Substitutions in a minibinder against a PemK-like protein

The target is a PemK-like protein from the Terrabacteria group: MVSQGDIFYVNFNPSRGHEQMNRRPAIALSNDLVCQTSNMTIVAPISSTERNFPMYHRLNSSQTIHGKVLLDQTIALDLRARHVTDEAIVDHVSREELEEIITLYKLLFSIDDE

The starting minibinder is: MLSRRERLRRNVRKIVRFLRKIMRYKLRVNGLGPLIDDQRETINEKLDEFAREALASGKPVDRDDVGEAAERTWRVVKRIAERLKRERGLQ

Folding the sequences together gives this model.
């Protein structure tokens, strides 16, 4: 089962029928208890984009998957319904990097001071 | 109801406030957290420069503009913070 901080391949658009060609790396962000209770996992895509944006986090502890976590493009997915199994897991980030990612993600929810 | 220029000013202020939070975050995750207060003036100066440029252009600020402003500001802030860390022996 995909756990928080795992990097795995998933088809974000399975209804298009191009599942192998549309598989993209993603990171699991939500706490594992959320998945146990709701079957939903909050994930972010990982991209090799040259674009820079403050909510793009450059991976720094992964072994094989490289690129930027697109924290402004998170989505909740039922990974079981998308047939994501342990075989899809290809990498993992350190606890320290996961803390960095989650801290940055939380900035999206900051409330503007007036 | 806000005019086009007033909406631009409001958007630029929001972007600056957000980028200020990003700079503090970057200092923390790069081991430069103790220097956040020392960098306040530099952060404000660079982000005010961005704000003046954006307002002078009159164009809406897009994602690439924000990314460039963040990178430009961080480059200066990091350089100064790392120098100060060395000068103070904070290791």
């Amino acid at each position: 089962m995909v756990s928080q901080g795992d990097i795995f391949y998933v088809n974000f658009n399975p209804s298009r029928g191009h599942e192998q060609m549309n598989r993209r790396p993603a990171i699991a962000l939500s706490n594992d208890l959320v998945c146990q209770t709701s079957n939903m996992t909050i994930v972010a895509p990982i991209s090799s984009t040259e674009r820079n944006f403050p909510m793009y986090h450059r991976l720094n502890s992964s072994q094989t998957i490289h690129g930027k976590v697109l924290l402004d493009q998170t989505i909740a997915l039922d990974l079981r319904a998308r047939h994501v199994t342990d075989e899809a897991i290809v990498d993992h980030v350190s606890r320290e990097e996961l803390e960095e990612i989650i801290t940055l993600y939380k900035l999206l929810f900051s409330i503007d001071d007036e | 109801m806000l005019s086009r220029r007033e909406r631009l000013r409001r958007n630029v202020r929001k972007i600056v406030r957000f980028l200020r939070k990003i700079m503090r975050y970057k200092l923390r995750v790069n081991g430069l957290g103790p220097l956040i207060d020392d960098q306040r003036e530099t952060i404000n100066e660079k982000l005010d420069e961005f704000a003046r440029e954006a307002l002078a252009s009159g164009k809406p600020v897009d994602r690439d503009d924000v990314g460039e402003a963040a990178e430009r500001t961080w480059r200066v802030v990091k350089r100064i913070a790392e120098r100060l860390k060395r000068e103070r022996g904070l290791q």

The structures and outcomes described here are a model's predictions, plausible but untested by experiment.

What happens when the binder takes R17K, F18R and Y25F together? The variant ranks far lower than the starting design, our first baseline, and cannot be placed reliably on the target. In the baseline's first helix, Arg17 only grazes the target, Phe18 rests on target Pro54 and Met55, and Tyr25 lies against target Thr103 and Leu104 while hydrogen bonding to the Glu100 backbone. A charge on a nonpolar patch and a missing hydroxyl could both be costly, but their effects cannot be separated.

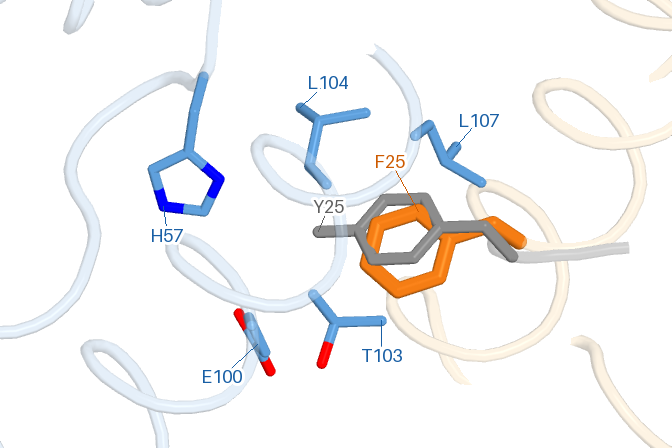
Y25F, with the old side chain in gray, the new in orange, and target residues including Glu100, Thr103 and Leu104 in blue. Dashes in these pictures mark polar contacts in a single prediction; the discussion ignores those that don't recur across predictions.

How does V29N fare, further along the first helix? It is predicted to impair binding. Binder Val29 sits against target Glu100, whereas the asparagine variant has no dependable bound structure. With its present neighbors, this position may prefer valine's nonpolar packing.

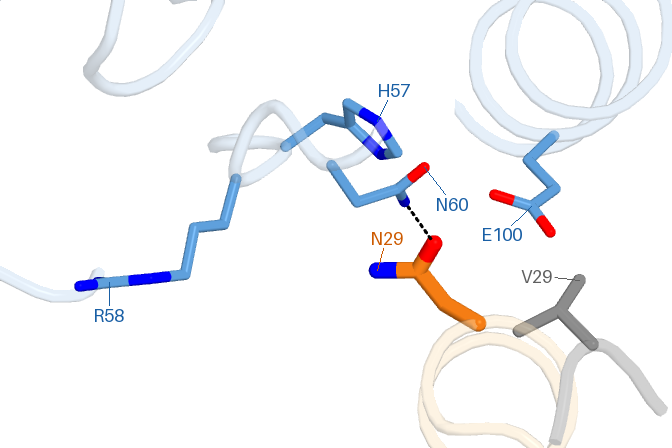
V29N near target His57, Arg58, Asn60 and Glu100.

What does K21T do in the same helix? Predicted affinity falls. Binder Lys21 touches and hydrogen bonds to target Ser110. Threonine meets target Leu107 instead, and binder Leu19 loses contact with target Pro54. The long lysine seems to reach a polar partner that threonine cannot.

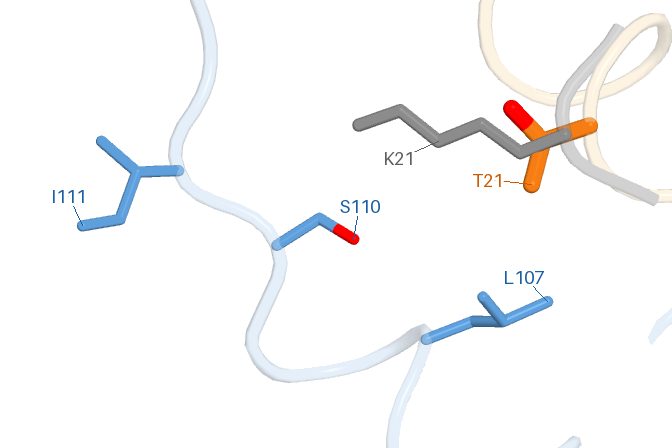
K21T beside target Leu107, Ser110 and Ile111.

What about G67N, in the binder's third helix? The result is a predicted loss. Binder Gly67 just brushes the target loop of Asn52, Phe53 and Pro54. A side chain here may crowd that close approach, although the variant's placement is too uncertain to show it.

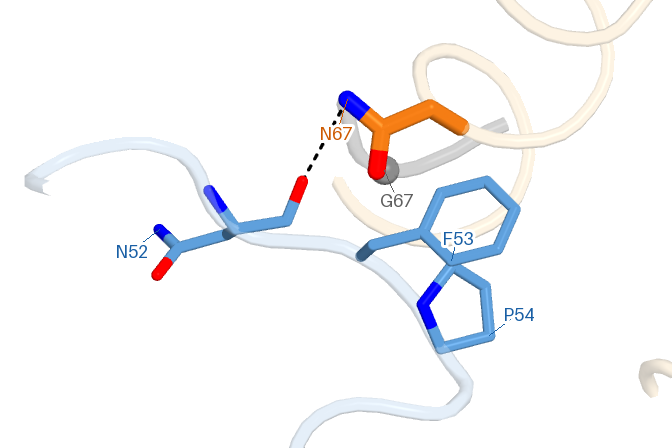
G67N facing target Asn52, Phe53 and Pro54.

How does F18L compare with the baseline? It ranks lower. The model no longer settles on a bound arrangement once binder Phe18, which covers target Pro54 and Met55, becomes leucine. Both side chains are nonpolar, so the broad aromatic face probably matters as well.

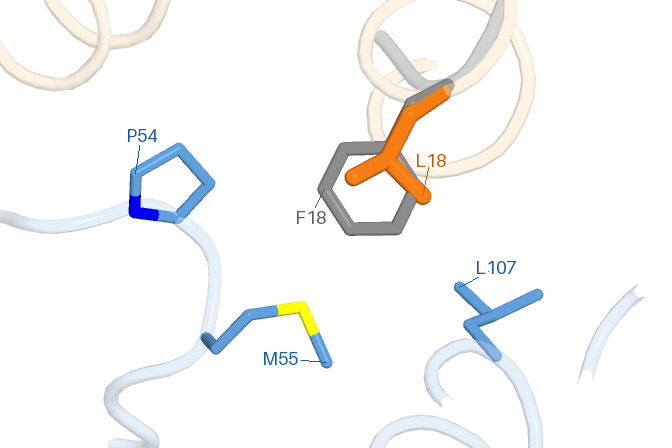
F18L with target Pro54, Met55 and Leu107.

What follows from R13H, earlier in the first helix? Predicted binding is essentially unchanged, and the starting design remains the baseline. Neither arginine nor histidine makes lasting contact with the target, which probably explains the indifference.

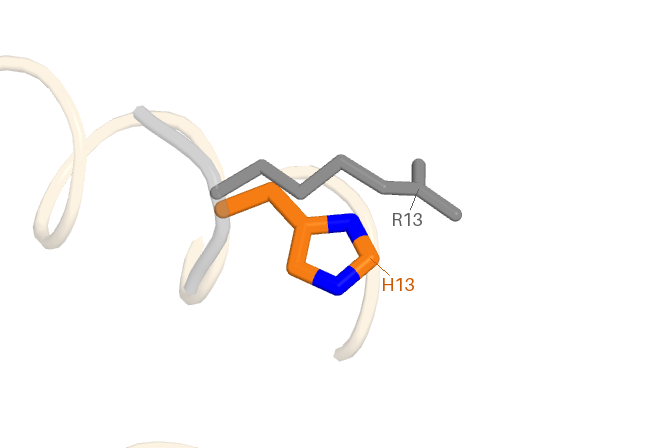
R13H, with no target residue near enough to draw.

What is the effect of R63K in the third helix? It is predicted to improve binding and becomes part of the baseline. Like arginine, binder Lys63 lies against target Phe53, hydrogen bonds to Tyr56 and forms a salt bridge with Asp72, all near the positive charge of target Arg51. Lysine also packs against Arg51, and binder Arg17 gains a salt bridge to target Glu114. The smaller charged group may fit this crowded site more easily.

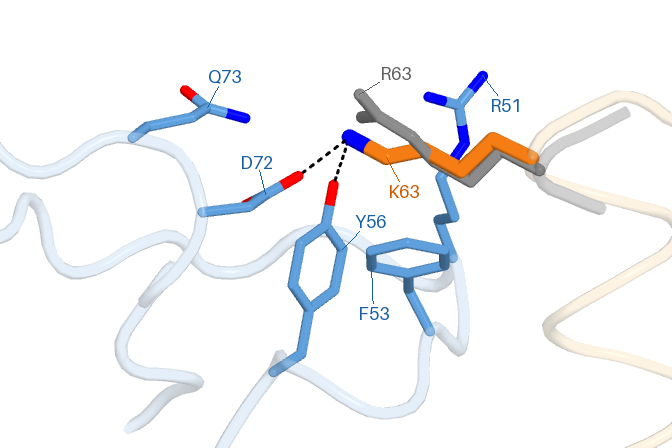
R63K among target Arg51, Phe53, Tyr56 and Asp72.

How do K14Y, F18M and L19M fare together? They bring a large predicted loss. In the baseline's first helix, Lys14 skims target Asp112, Phe18 contacts target Met55, and Leu19 contacts target Pro54. None of the replacements keeps a stable contact. Lost nonpolar packing is a likely cause, though no single substitution can be blamed.

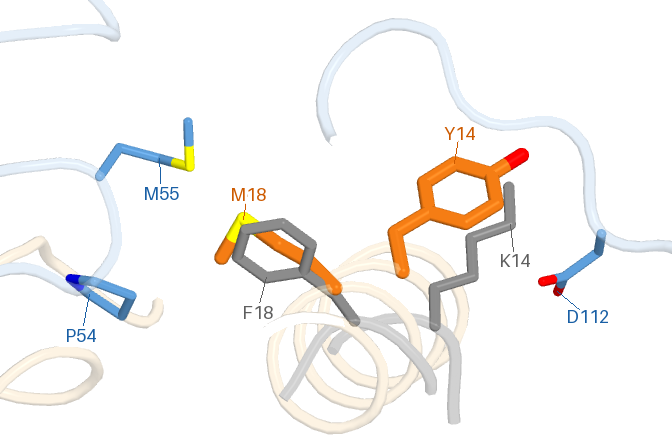
F18M and K14Y near target Pro54, Met55 and Asp112.

What does V29A do? The variant ranks lower. Alanine scarcely reaches target Glu100, against which valine packs, and the salt bridge from binder Arg17 to target Glu114 disappears. A lone methyl group appears too small for this space.

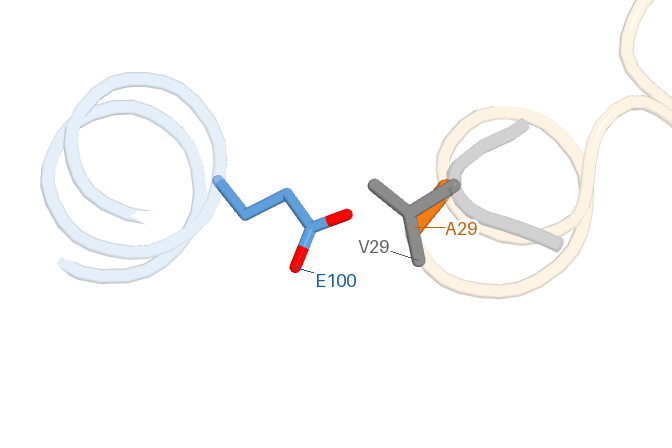
V29A beside target Glu100.

And I22M, in the first helix? Predicted affinity falls sharply. Binder Ile22 rests on target Pro54, while the methionine variant cannot be positioned with confidence. A flexible, unbranched chain may offer the proline a less defined surface, but the contacts do not explain so large a loss.

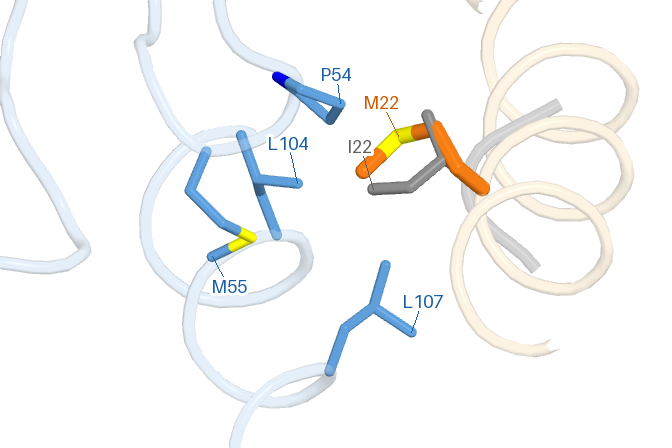
I22M with target Pro54, Met55, Leu104 and Leu107.

What comes of combining Y25Q, K63Y and G67W? This variant ranks far below the baseline and has no trustworthy bound structure. It removes the binder ring lying on target Thr103, Leu104 and Leu107, takes away the charge paired with target Asp72, and adds bulk beside the target's Asn52 to Pro54 loop. Any of these could contribute.

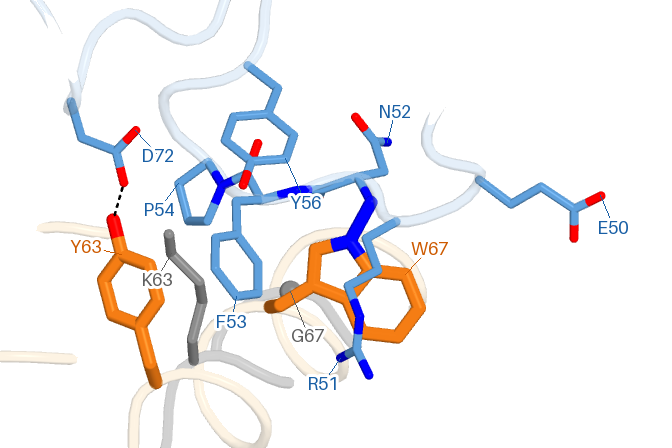
K63Y and G67W near target Arg51, Asn52, Phe53, Pro54, Tyr56 and Asp72.

How does I22Y fare? It gives a predicted gain and joins R63K in the baseline. Binder Tyr22 keeps isoleucine's contact with target Pro54 and extends to Leu104 and Leu107 on a target helix. A rigid, flat ring seems able to span the nonpolar surfaces of loop and helix in a way that methionine may not.

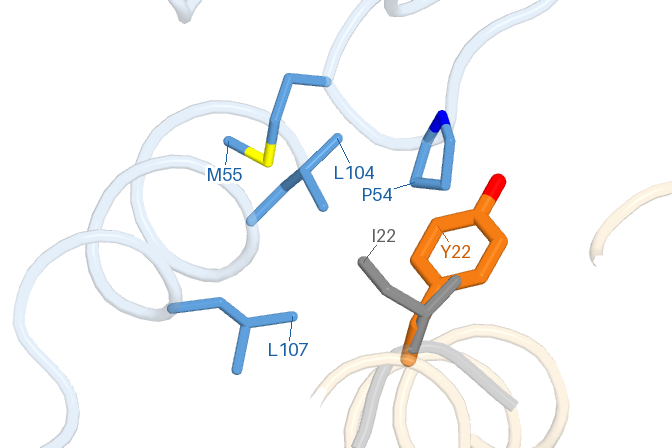
I22Y with target Pro54, Met55, Leu104 and Leu107.

What does G67N do on this baseline? Again it is predicted to impair binding. Where glycine hardly meets the target, binder Asn67 presses against target Asn52, Phe53 and Pro54 and hydrogen bonds to the Phe53 backbone. However, binder Ala70 loses target Pro54, and binder Glu71 loses target Asn52. The side chain may prop the helix away from the loop, so that its new contacts cost more than they bring.

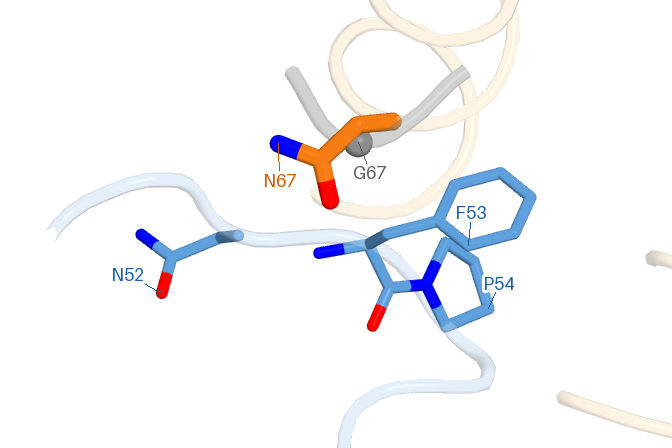
G67N alongside target Asn52, Phe53 and Pro54.

What happens with F18S, V66Y and A70L? Predicted affinity drops steeply, and the binder's position becomes uncertain. In the baseline, all these positions contact target Pro54, with binder Phe18 also reaching target Met55 and Leu107, and binder Val66 reaching target Phe53. Removing a ring from the first helix while enlarging side chains on the third plausibly spoils the fit around the proline, though each substitution's share is unknown.

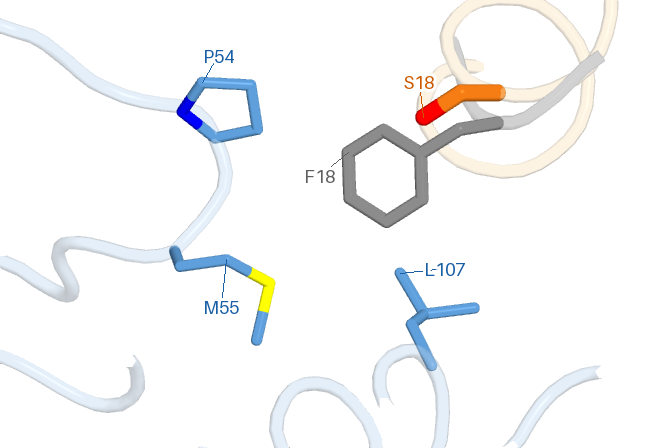
F18S near target Pro54, Met55 and Leu107.

Where does F18W rank? It comes out about level, so the baseline keeps Phe18. Tryptophan preserves the packing against target Pro54, Met55 and Leu107 and adds a hydrogen bond to the Leu107 backbone. Binder Tyr25 also gains contact with that leucine, but binder Lys21 loses its hydrogen bond to target Ser110. These changes may offset each other, and the site appears to accept either aromatic side chain.

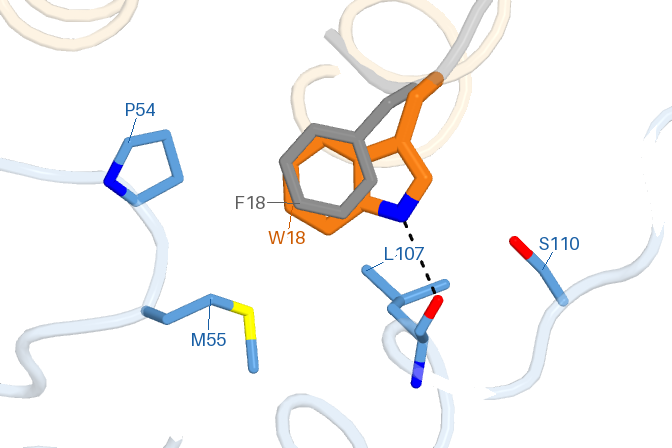
F18W with target Pro54, Met55, Leu107 and Ser110.

What do Y25W, V29N and E71L do together? The variant ranks higher, and all three substitutions enter the baseline. Binder Trp25 gives up tyrosine's hydrogen bond to the target Glu100 backbone, forms one to Thr103, and spreads across Glu100, Thr103, Leu104 and Leu107. Binder Asn29 keeps valine's contact with target Glu100 and adds a hydrogen bond to it, while binder Leu71 rests on target Asn52 as glutamate does. Since V29N alone is a predicted loss in the starting design, its effect may depend on its neighbors, perhaps the larger ring one turn away. No substitution here can take sole credit.

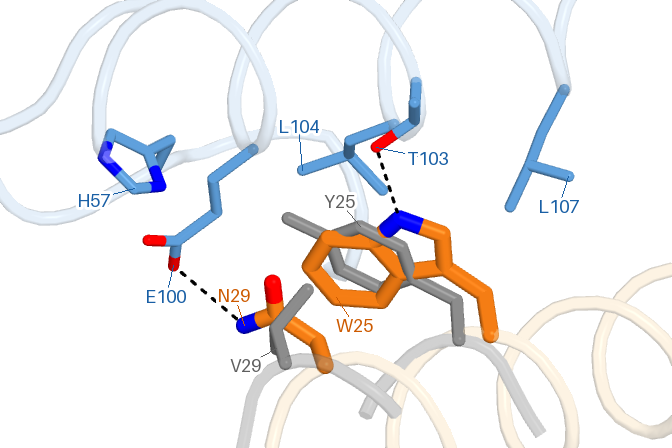
Y25W and V29N near target His57, Glu100, Thr103, Leu104 and Leu107.

How does D64I fare in the third helix? It is predicted to impair binding severely and is not kept. Binder Asp64 forms a salt bridge with target Arg51, whereas isoleucine finds no lasting partner. Binder Lys63 also loses its packing against target Arg51 and Phe53. The negative charge probably both holds the arginine and makes the nearby lysine easier to accommodate.

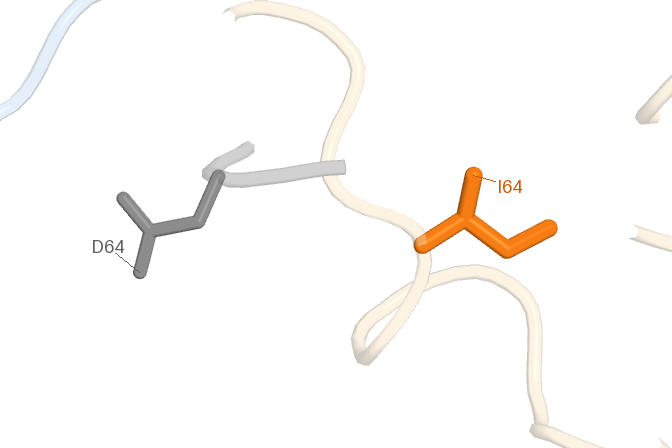
D64I, with the old binder laid onto the new pose and no target residue near enough to draw.

The best design carries I22Y, Y25W, V29N, R63K and E71L, ranks far higher than the start, and has a confidently predicted interface. Its sequence is: MLSRRERLRRNVRKIVRFLRKYMRWKLRNNGLGPLIDDQRETINEKLDEFAREALASGKPVDKDDVGEAALRTWRVVKRIAERLKRERGLQ

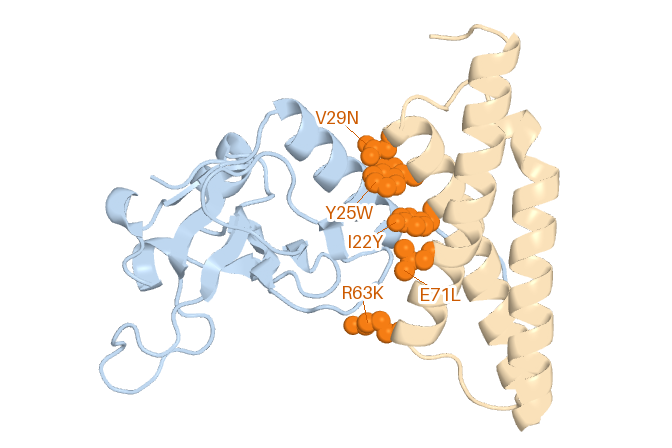
The whole final complex, with the target in pale blue, the binder in pale orange, and side chains that differ from the start as orange spheres.

Against this target, the predictions favor aromatic side chains along the binder's first helix: phenylalanine or tryptophan at 18 over target Pro54 and Met55, and tyrosine at 22 linking target Pro54 to Leu104 and Leu107. Binder Trp25 and Asn29 cover the target helix from Glu100 to Leu107, though they are supported only as a set with binder Leu71. On the third helix, compact Val66 and Ala70 complete the packing around target Pro54, and glycine at 67 appears to leave the loop room.

Around that nonpolar center, the predictions favor matched polar partners: binder Lys21 for target Ser110 and Asp112, binder Lys63 for target Tyr56 and Asp72, and binder Asp64 for target Arg51. They argue against losing the ring at 18, shortening the side chains at 21 or 29, placing methionine at 22, adding bulk at 67, or trading the acid at 64 for a nonpolar side chain.